Engineer: The target is an Ecp2 effector domain-containing protein from Trichoderma. Its site combines loops, strands and a stretch of helix, and our design is a 63-residue helical minibinder.

Target: MYSFKITAALSLAALARAFTIPSGTPDGVYAVSTGEDGTTVHTKISSPSKIKHDLASVAPRALEPRDQDIYCGCGFNLDPSNCDAAVADLKTQLPGAHIYEGTSYYSIRGNVVAFVCVPYTDPGVWTDISPDQYGQALATITAHCGRYIAGAMFTGYSIEYVGYAQWYDRYDFCKHATDSSSTHC

Starting binder: EAEEVERGYRAFLAYVERNGSDPATERILKLFAMLRYLVRQGETESRLFKHLKRIIARLIARL

Modelled complex:
Amino acid sequence: MYSFKITAALSLAALARAFTIPSGTPDGVYAVSTGEDGTTVHTKISSPSKIKHDLASVAPRALEPRDQDIYCGCGFNLDPSNCDAAVADLKTQLPGAHIYEGTSYYSIRGNVVAFVCVPYTDPGVWTDISPDQYGQALATITAHCGRYIAGAMFTGYSIEYVGYAQWYDRYDFCKHATDSSSTHC
Amino acid sequence: EAEEVERGYRAFLAYVERNGSDPATERILKLFAMLRYLVRQGETESRLFKHLKRIIARLIARL
Repeated sequence: MYSFKITAALSLAALARAFTIPSGTPDGVYAVSTGEDGTTVHTKISSPSKIKHDLASVAPRALEPRDQDIYCGCGFNLDPSNCDAAVADLKTQLPGAHIYEGTSYYSIRGNVVAFVCVPYTDPGVWTDISPDQYGQALATITAHCGRYIAGAMFTGYSIEYVGYAQWYDRYDFCKHATDSSSTHC
Repeated sequence: EAEEVERGYRAFLAYVERNGSDPATERILKLFAMLRYLVRQGETESRLFKHLKRIIARLIARL
């Protein structure tokens, strides 16, 4: 049994290196970073847009197949409107962004989280994934997992993994992104 | 696995020091960073960890 819970409770800051979403996090786009002292900092970088968005907005384009790896959350449906909106909101923050080591971006709409994970803390690790590349990755997830099904993939573009899921209190979206053994639904 | 990953990483760093860095070696270094992260998280049995090991080995073989 993995059971060192007492130390974890007393040292929540040290265990908070995981990218957990705080309880009651409102809609919007956020960056979460790991500081030098091992604490995580969540910064709201955008409010949710009121503009309705279309999930099918990006034409499918397969990433290099041998470098990608897909994780399907079969049976975990996402609200279509919240999913489309979370994805669109996140994509507005990607142009010109460098998502550096120990940093991840995530977007909240209701109980849907969309994300780009770069949880590794080695210096010089980062991604500049574009909105189009993000959209292509989601199209690939949809092709394997189904529309509005929770899913994630190691993109093969650089060092990030991306996707979307249902979130709940203290949900670690980067940790859980690759939990599934399923590559299709 | 942890010891194997660190040995591979140090060997690859030594290779880069001798030969200089380019986009191919930088990609391999970034993938090592992902692999080393997974080791620190105790995820050495995960499908992603195994996948990254295969990619790194393939890319190194092509240098």

Analyst: The structures and changes in binding described here are all predictions, not measurements. Each variant is compared with the incumbent, the best design so far.

Engineer: What does R to P at binder position 47 do?

Analyst: It is predicted to be severely damaging. R47, in helix 3, forms a salt bridge with target D69, hydrogen-bonds to the backbone of I70 and S181, and rests against Y71. Proline cannot make those polar bonds and may distort the helix. No reliable pose emerges.

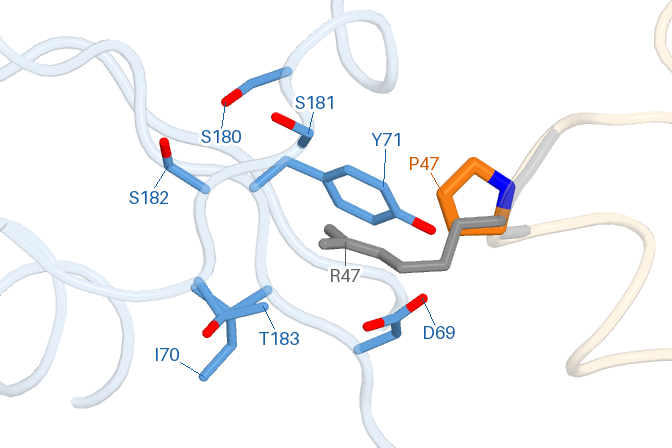
R to P at 47, overlaid on the incumbent's pose, with the old side chain gray, the new orange, and target residues including D69, Y71 and S181 blue. Here and below, any dashes link polar atoms that lie close in one sampled model; only those that persist from model to model count as bonds in the text.

Engineer: And H to F at position 51?

Analyst: The prediction is strongly damaging. H51, in helix 3, lies against target D67 and D69 and hydrogen-bonds to the Q68 backbone. Phenylalanine lacks that bonding ability and probably suits the acidic patch poorly, though its placement is uncertain.

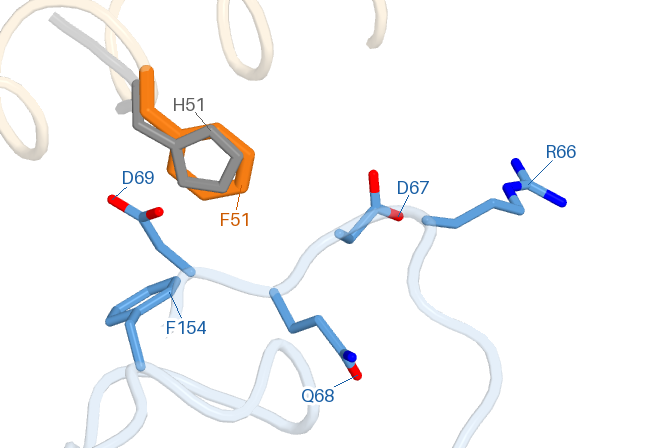
H to F at 51, with target D67, Q68 and D69.

Engineer: Y to M at position 37?

Analyst: That is predicted to be very damaging. Y37, in helix 2, sits against target P119 and Y120. The variant has no dependable pose, perhaps because flexible methionine cannot replace a flat ring there.

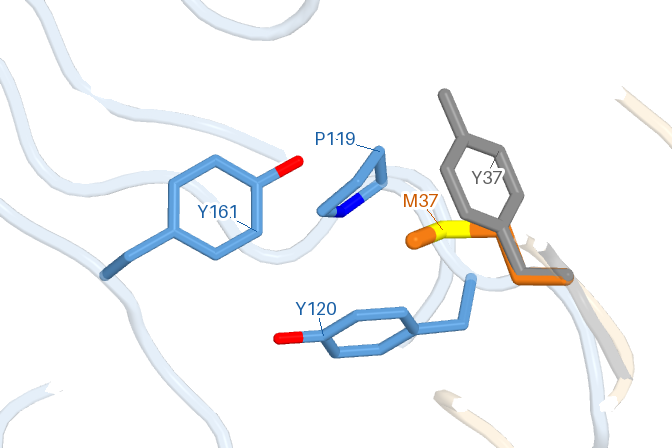
Y to M at 37, overlaid on the incumbent's pose beside target P119 and Y120.

Engineer: What about Y to R at position 9 with R to E at position 62?

Analyst: The pair is predicted to be highly advantageous, and both mutations enter the new incumbent. In helix 3, R62 places a positive charge near target R66, whereas E62 forms a salt bridge with it. Position 9, in helix 1, has no steady target contact either way. Turning repulsion into attraction is a plausible explanation, but neither mutation is tested alone.

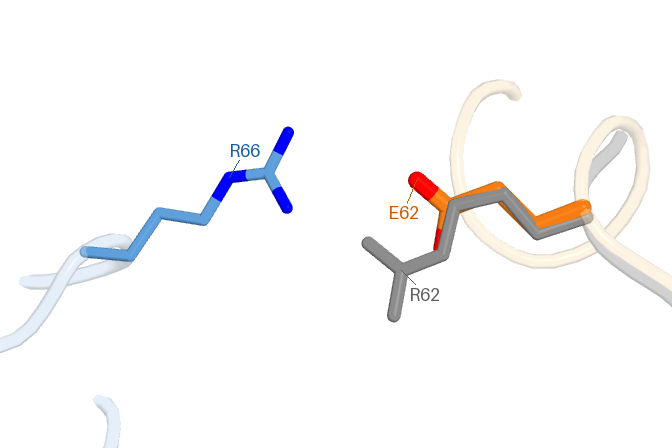
R to E at 62, with target R66.

Engineer: R to H at position 40?

Analyst: It is predicted to be damaging. R40, in helix 2, hydrogen-bonds to target T121 and pairs with D122. Histidine, shorter and mostly neutral, loses both contacts and only grazes target A16.

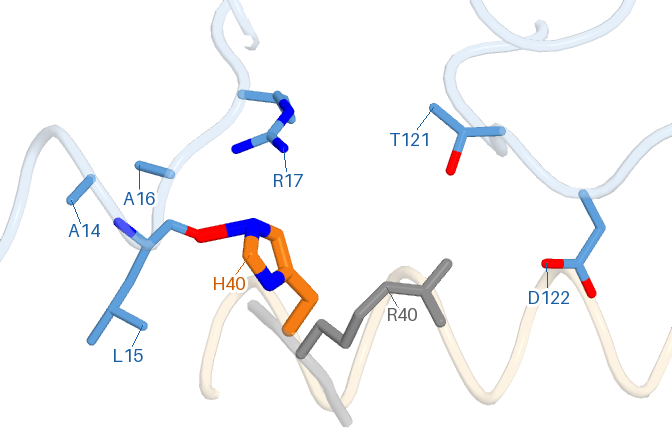
R to H at 40, with target A16, T121 and D122.

Engineer: R to V at position 47, plus R to L at position 58?

Analyst: Together they are predicted to be severely damaging, with no trustworthy pose. R58, in helix 3, forms a salt bridge with target D67 despite lying against positive R66. Hydrophobic replacements can keep neither that bridge nor the one from position 47 to target D69.

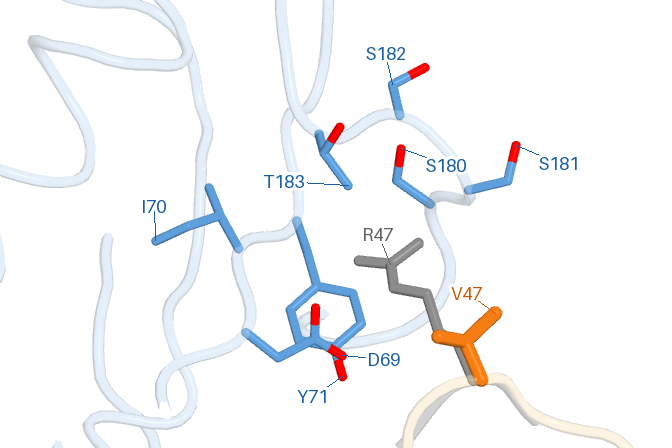
R to V at 47, overlaid on the incumbent's pose near target D69 and Y71.

Engineer: K to T at position 30, with R to W at position 58?

Analyst: This variant is predicted to be strongly damaging. K30, in helix 2, only brushes target G124 and I159, so losing the R58 salt bridge seems the likelier cause. The pose is unresolved, however, and the effects cannot be separated.

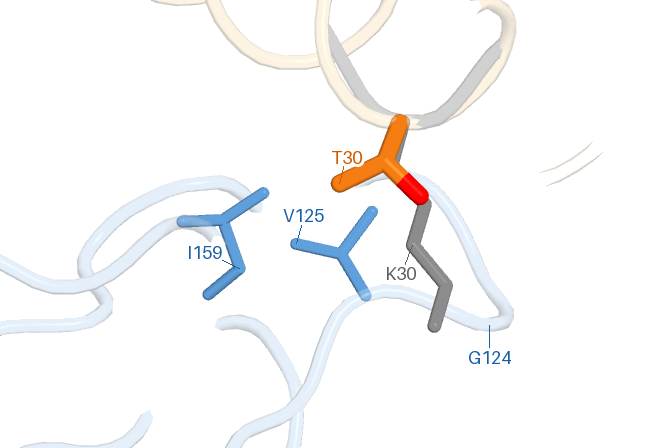
K to T at 30, overlaid on the incumbent's pose near target G124, V125 and I159.

Engineer: K to R at position 30, with R to Y at position 36?

Analyst: A very damaging result is predicted, without a settled pose. Position 30 keeps its charge, but tyrosine cannot reproduce the salt bridge from R36, in helix 2, to target D122. Either mutation could contribute.

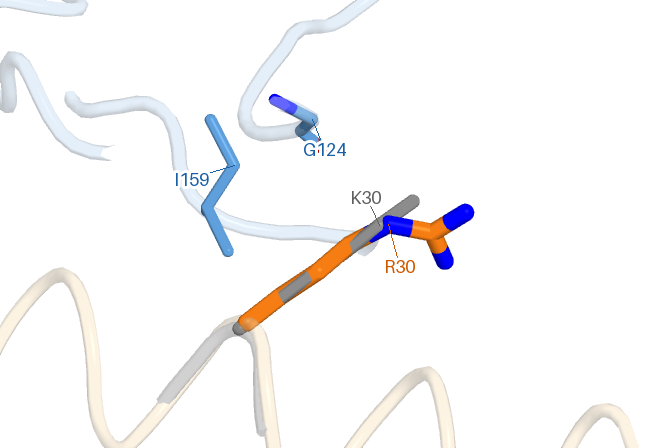
K to R at 30, overlaid on the incumbent's pose near target G124 and I159.

Engineer: How does R to Q at position 36 fare?

Analyst: It is predicted to be highly damaging. The salt bridge with target D122 dwindles to a glancing touch, suggesting that polarity without positive charge is insufficient here.

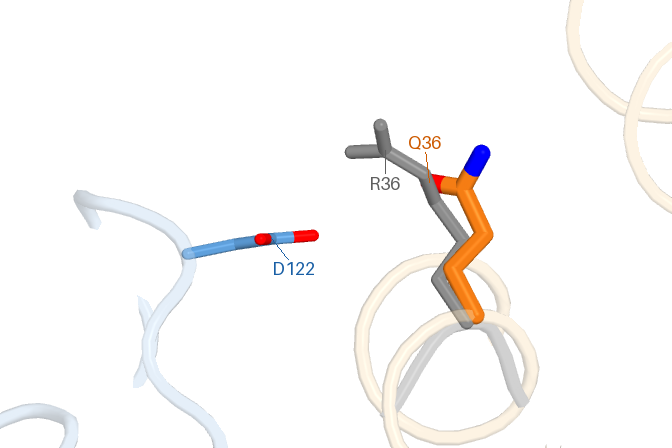
R to Q at 36, with target D122.

Engineer: R to G at position 47 and L to R at position 52?

Analyst: The combination is predicted to be severely damaging. Glycine removes the side chain that reaches target D69, while arginine puts a charge where L52, in helix 3, meets target F154. Both may hurt, and the binder cannot be placed reliably.

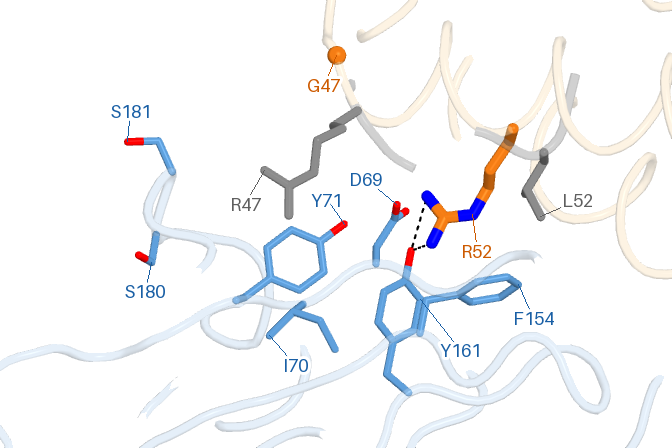
R to G at 47 and L to R at 52, with target D69, Y71 and F154.

Engineer: R to A at position 40, alongside R to E at position 47?

Analyst: These are predicted to be strongly damaging, leaving the pose uncertain. Neither replacement can form the salt bridges to target D122 and D69, and glutamate may repel D69.

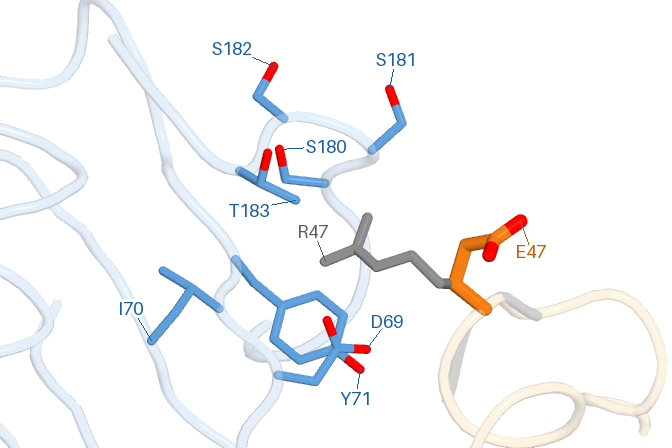
R to E at 47, overlaid on the incumbent's pose near target D69 and S181.

Engineer: R to L at position 47, with R to F at position 58?

Analyst: The prediction is very damaging, and no convincing pose appears. Hydrophobic bulk seems a poor substitute for the arginines that pair with target D69 and D67.

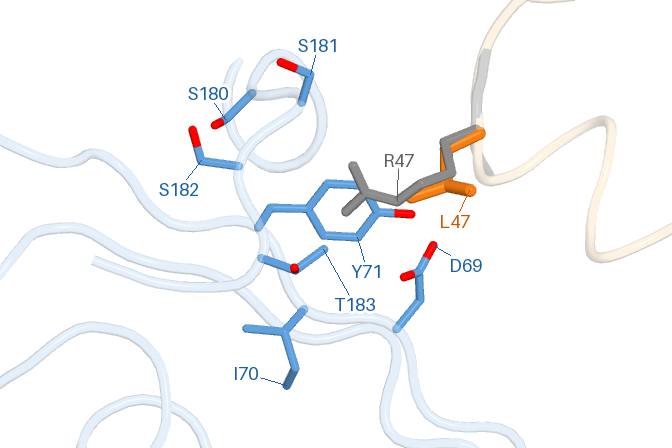
R to L at 47, overlaid on the incumbent's pose near target D69 and Y71.

Engineer: I to R at position 55 and E to R at position 62?

Analyst: That pair is predicted to be severely damaging. I55, in helix 3, rests against target D67, and E62 pairs with target R66. Although arginine might suit D67, the variant gives up the R66 bridge and probably restores repulsion. Without a reliable pose, the role of position 55 stays unclear.

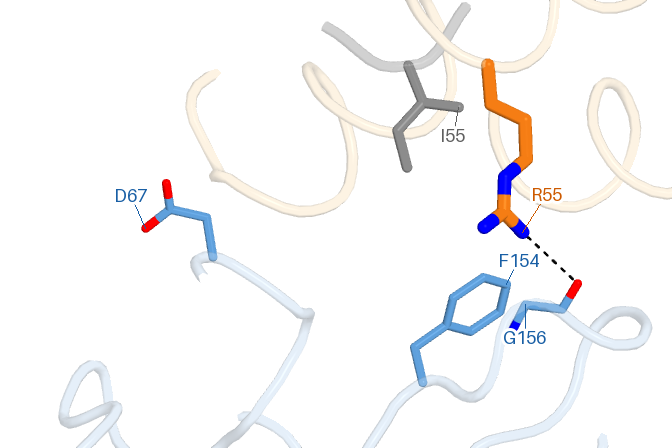
I to R at 55, with target D67, F154 and G156.

Engineer: R to D at position 36?

Analyst: This reversal is predicted to be highly damaging. Aspartate would likely repel target D122, the salt-bridge partner of R36, and the complex has no dependable arrangement.

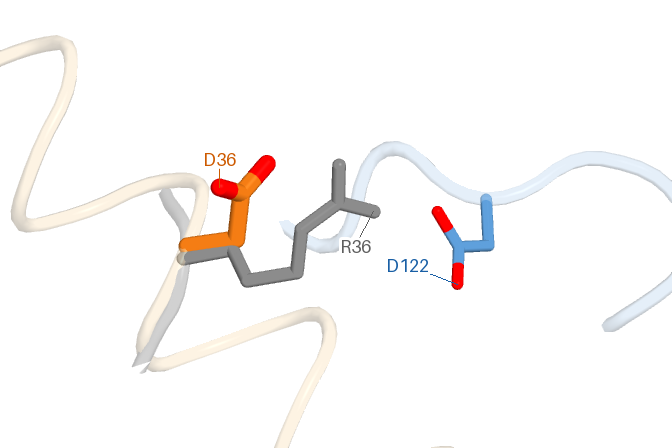
R to D at 36, with target D122.

Engineer: L to V at position 52?

Analyst: It is predicted to be advantageous, and the variant becomes the incumbent. The smaller valine still touches target F154. Elsewhere, binder R27 gains contact with target Y157, and binder A33 gains a backbone hydrogen bond to T121. Binder Y37 loses contact with target Y120, and R40 loses its bridge to D122. The binder may settle differently, but these mixed changes do not clearly explain the gain.

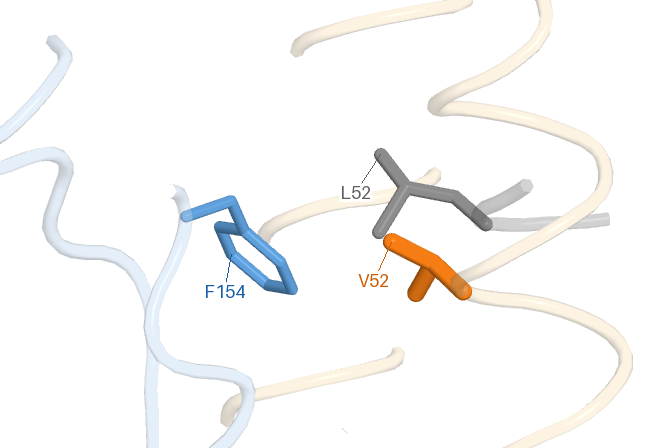
L to V at 52, with target F154.

Engineer: Which design ranks best overall?

Analyst: The one carrying Y to R at position 9, L to V at position 52 and R to E at position 62. Together these are predicted to be highly advantageous over the start, with a confidently modelled interface.

Best design: EAEEVERGRRAFLAYVERNGSDPATERILKLFAMLRYLVRQGETESRLFKHVKRIIARLIAEL

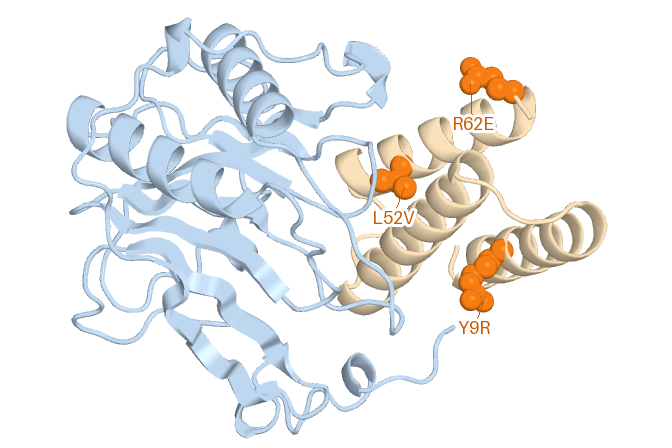
The whole final complex, with the target pale blue, the binder pale orange and side chains differing from the start as orange spheres.

Engineer: So what does this target want from a binder?

Analyst: The predictions favor matched charges around a hydrophobic patch, presented by helices 2 and 3. Binder arginines meet target aspartates: R36 with D122, R47 with D69, and R27 and R58 with D67. The evidence for charge is clearest at position 36, while R27 is never varied. Opposite target R66, the favored design has glutamate at 62.

Binder M34, L48 and V52 supply hydrophobic contact with target F154, with valine preferred to leucine at 52. The predictions also favor tyrosine at 37 against target P119, hydrogen-bonding histidine at 51, and arginine over histidine at 40.

They argue against neutralizing or reversing the charge at 36, proline at 47, methionine at 37 and phenylalanine at 51. Replacing R47 or R58 in other ways, or putting positive charge near target R66, also looks unfavorable, though that evidence comes from paired mutations.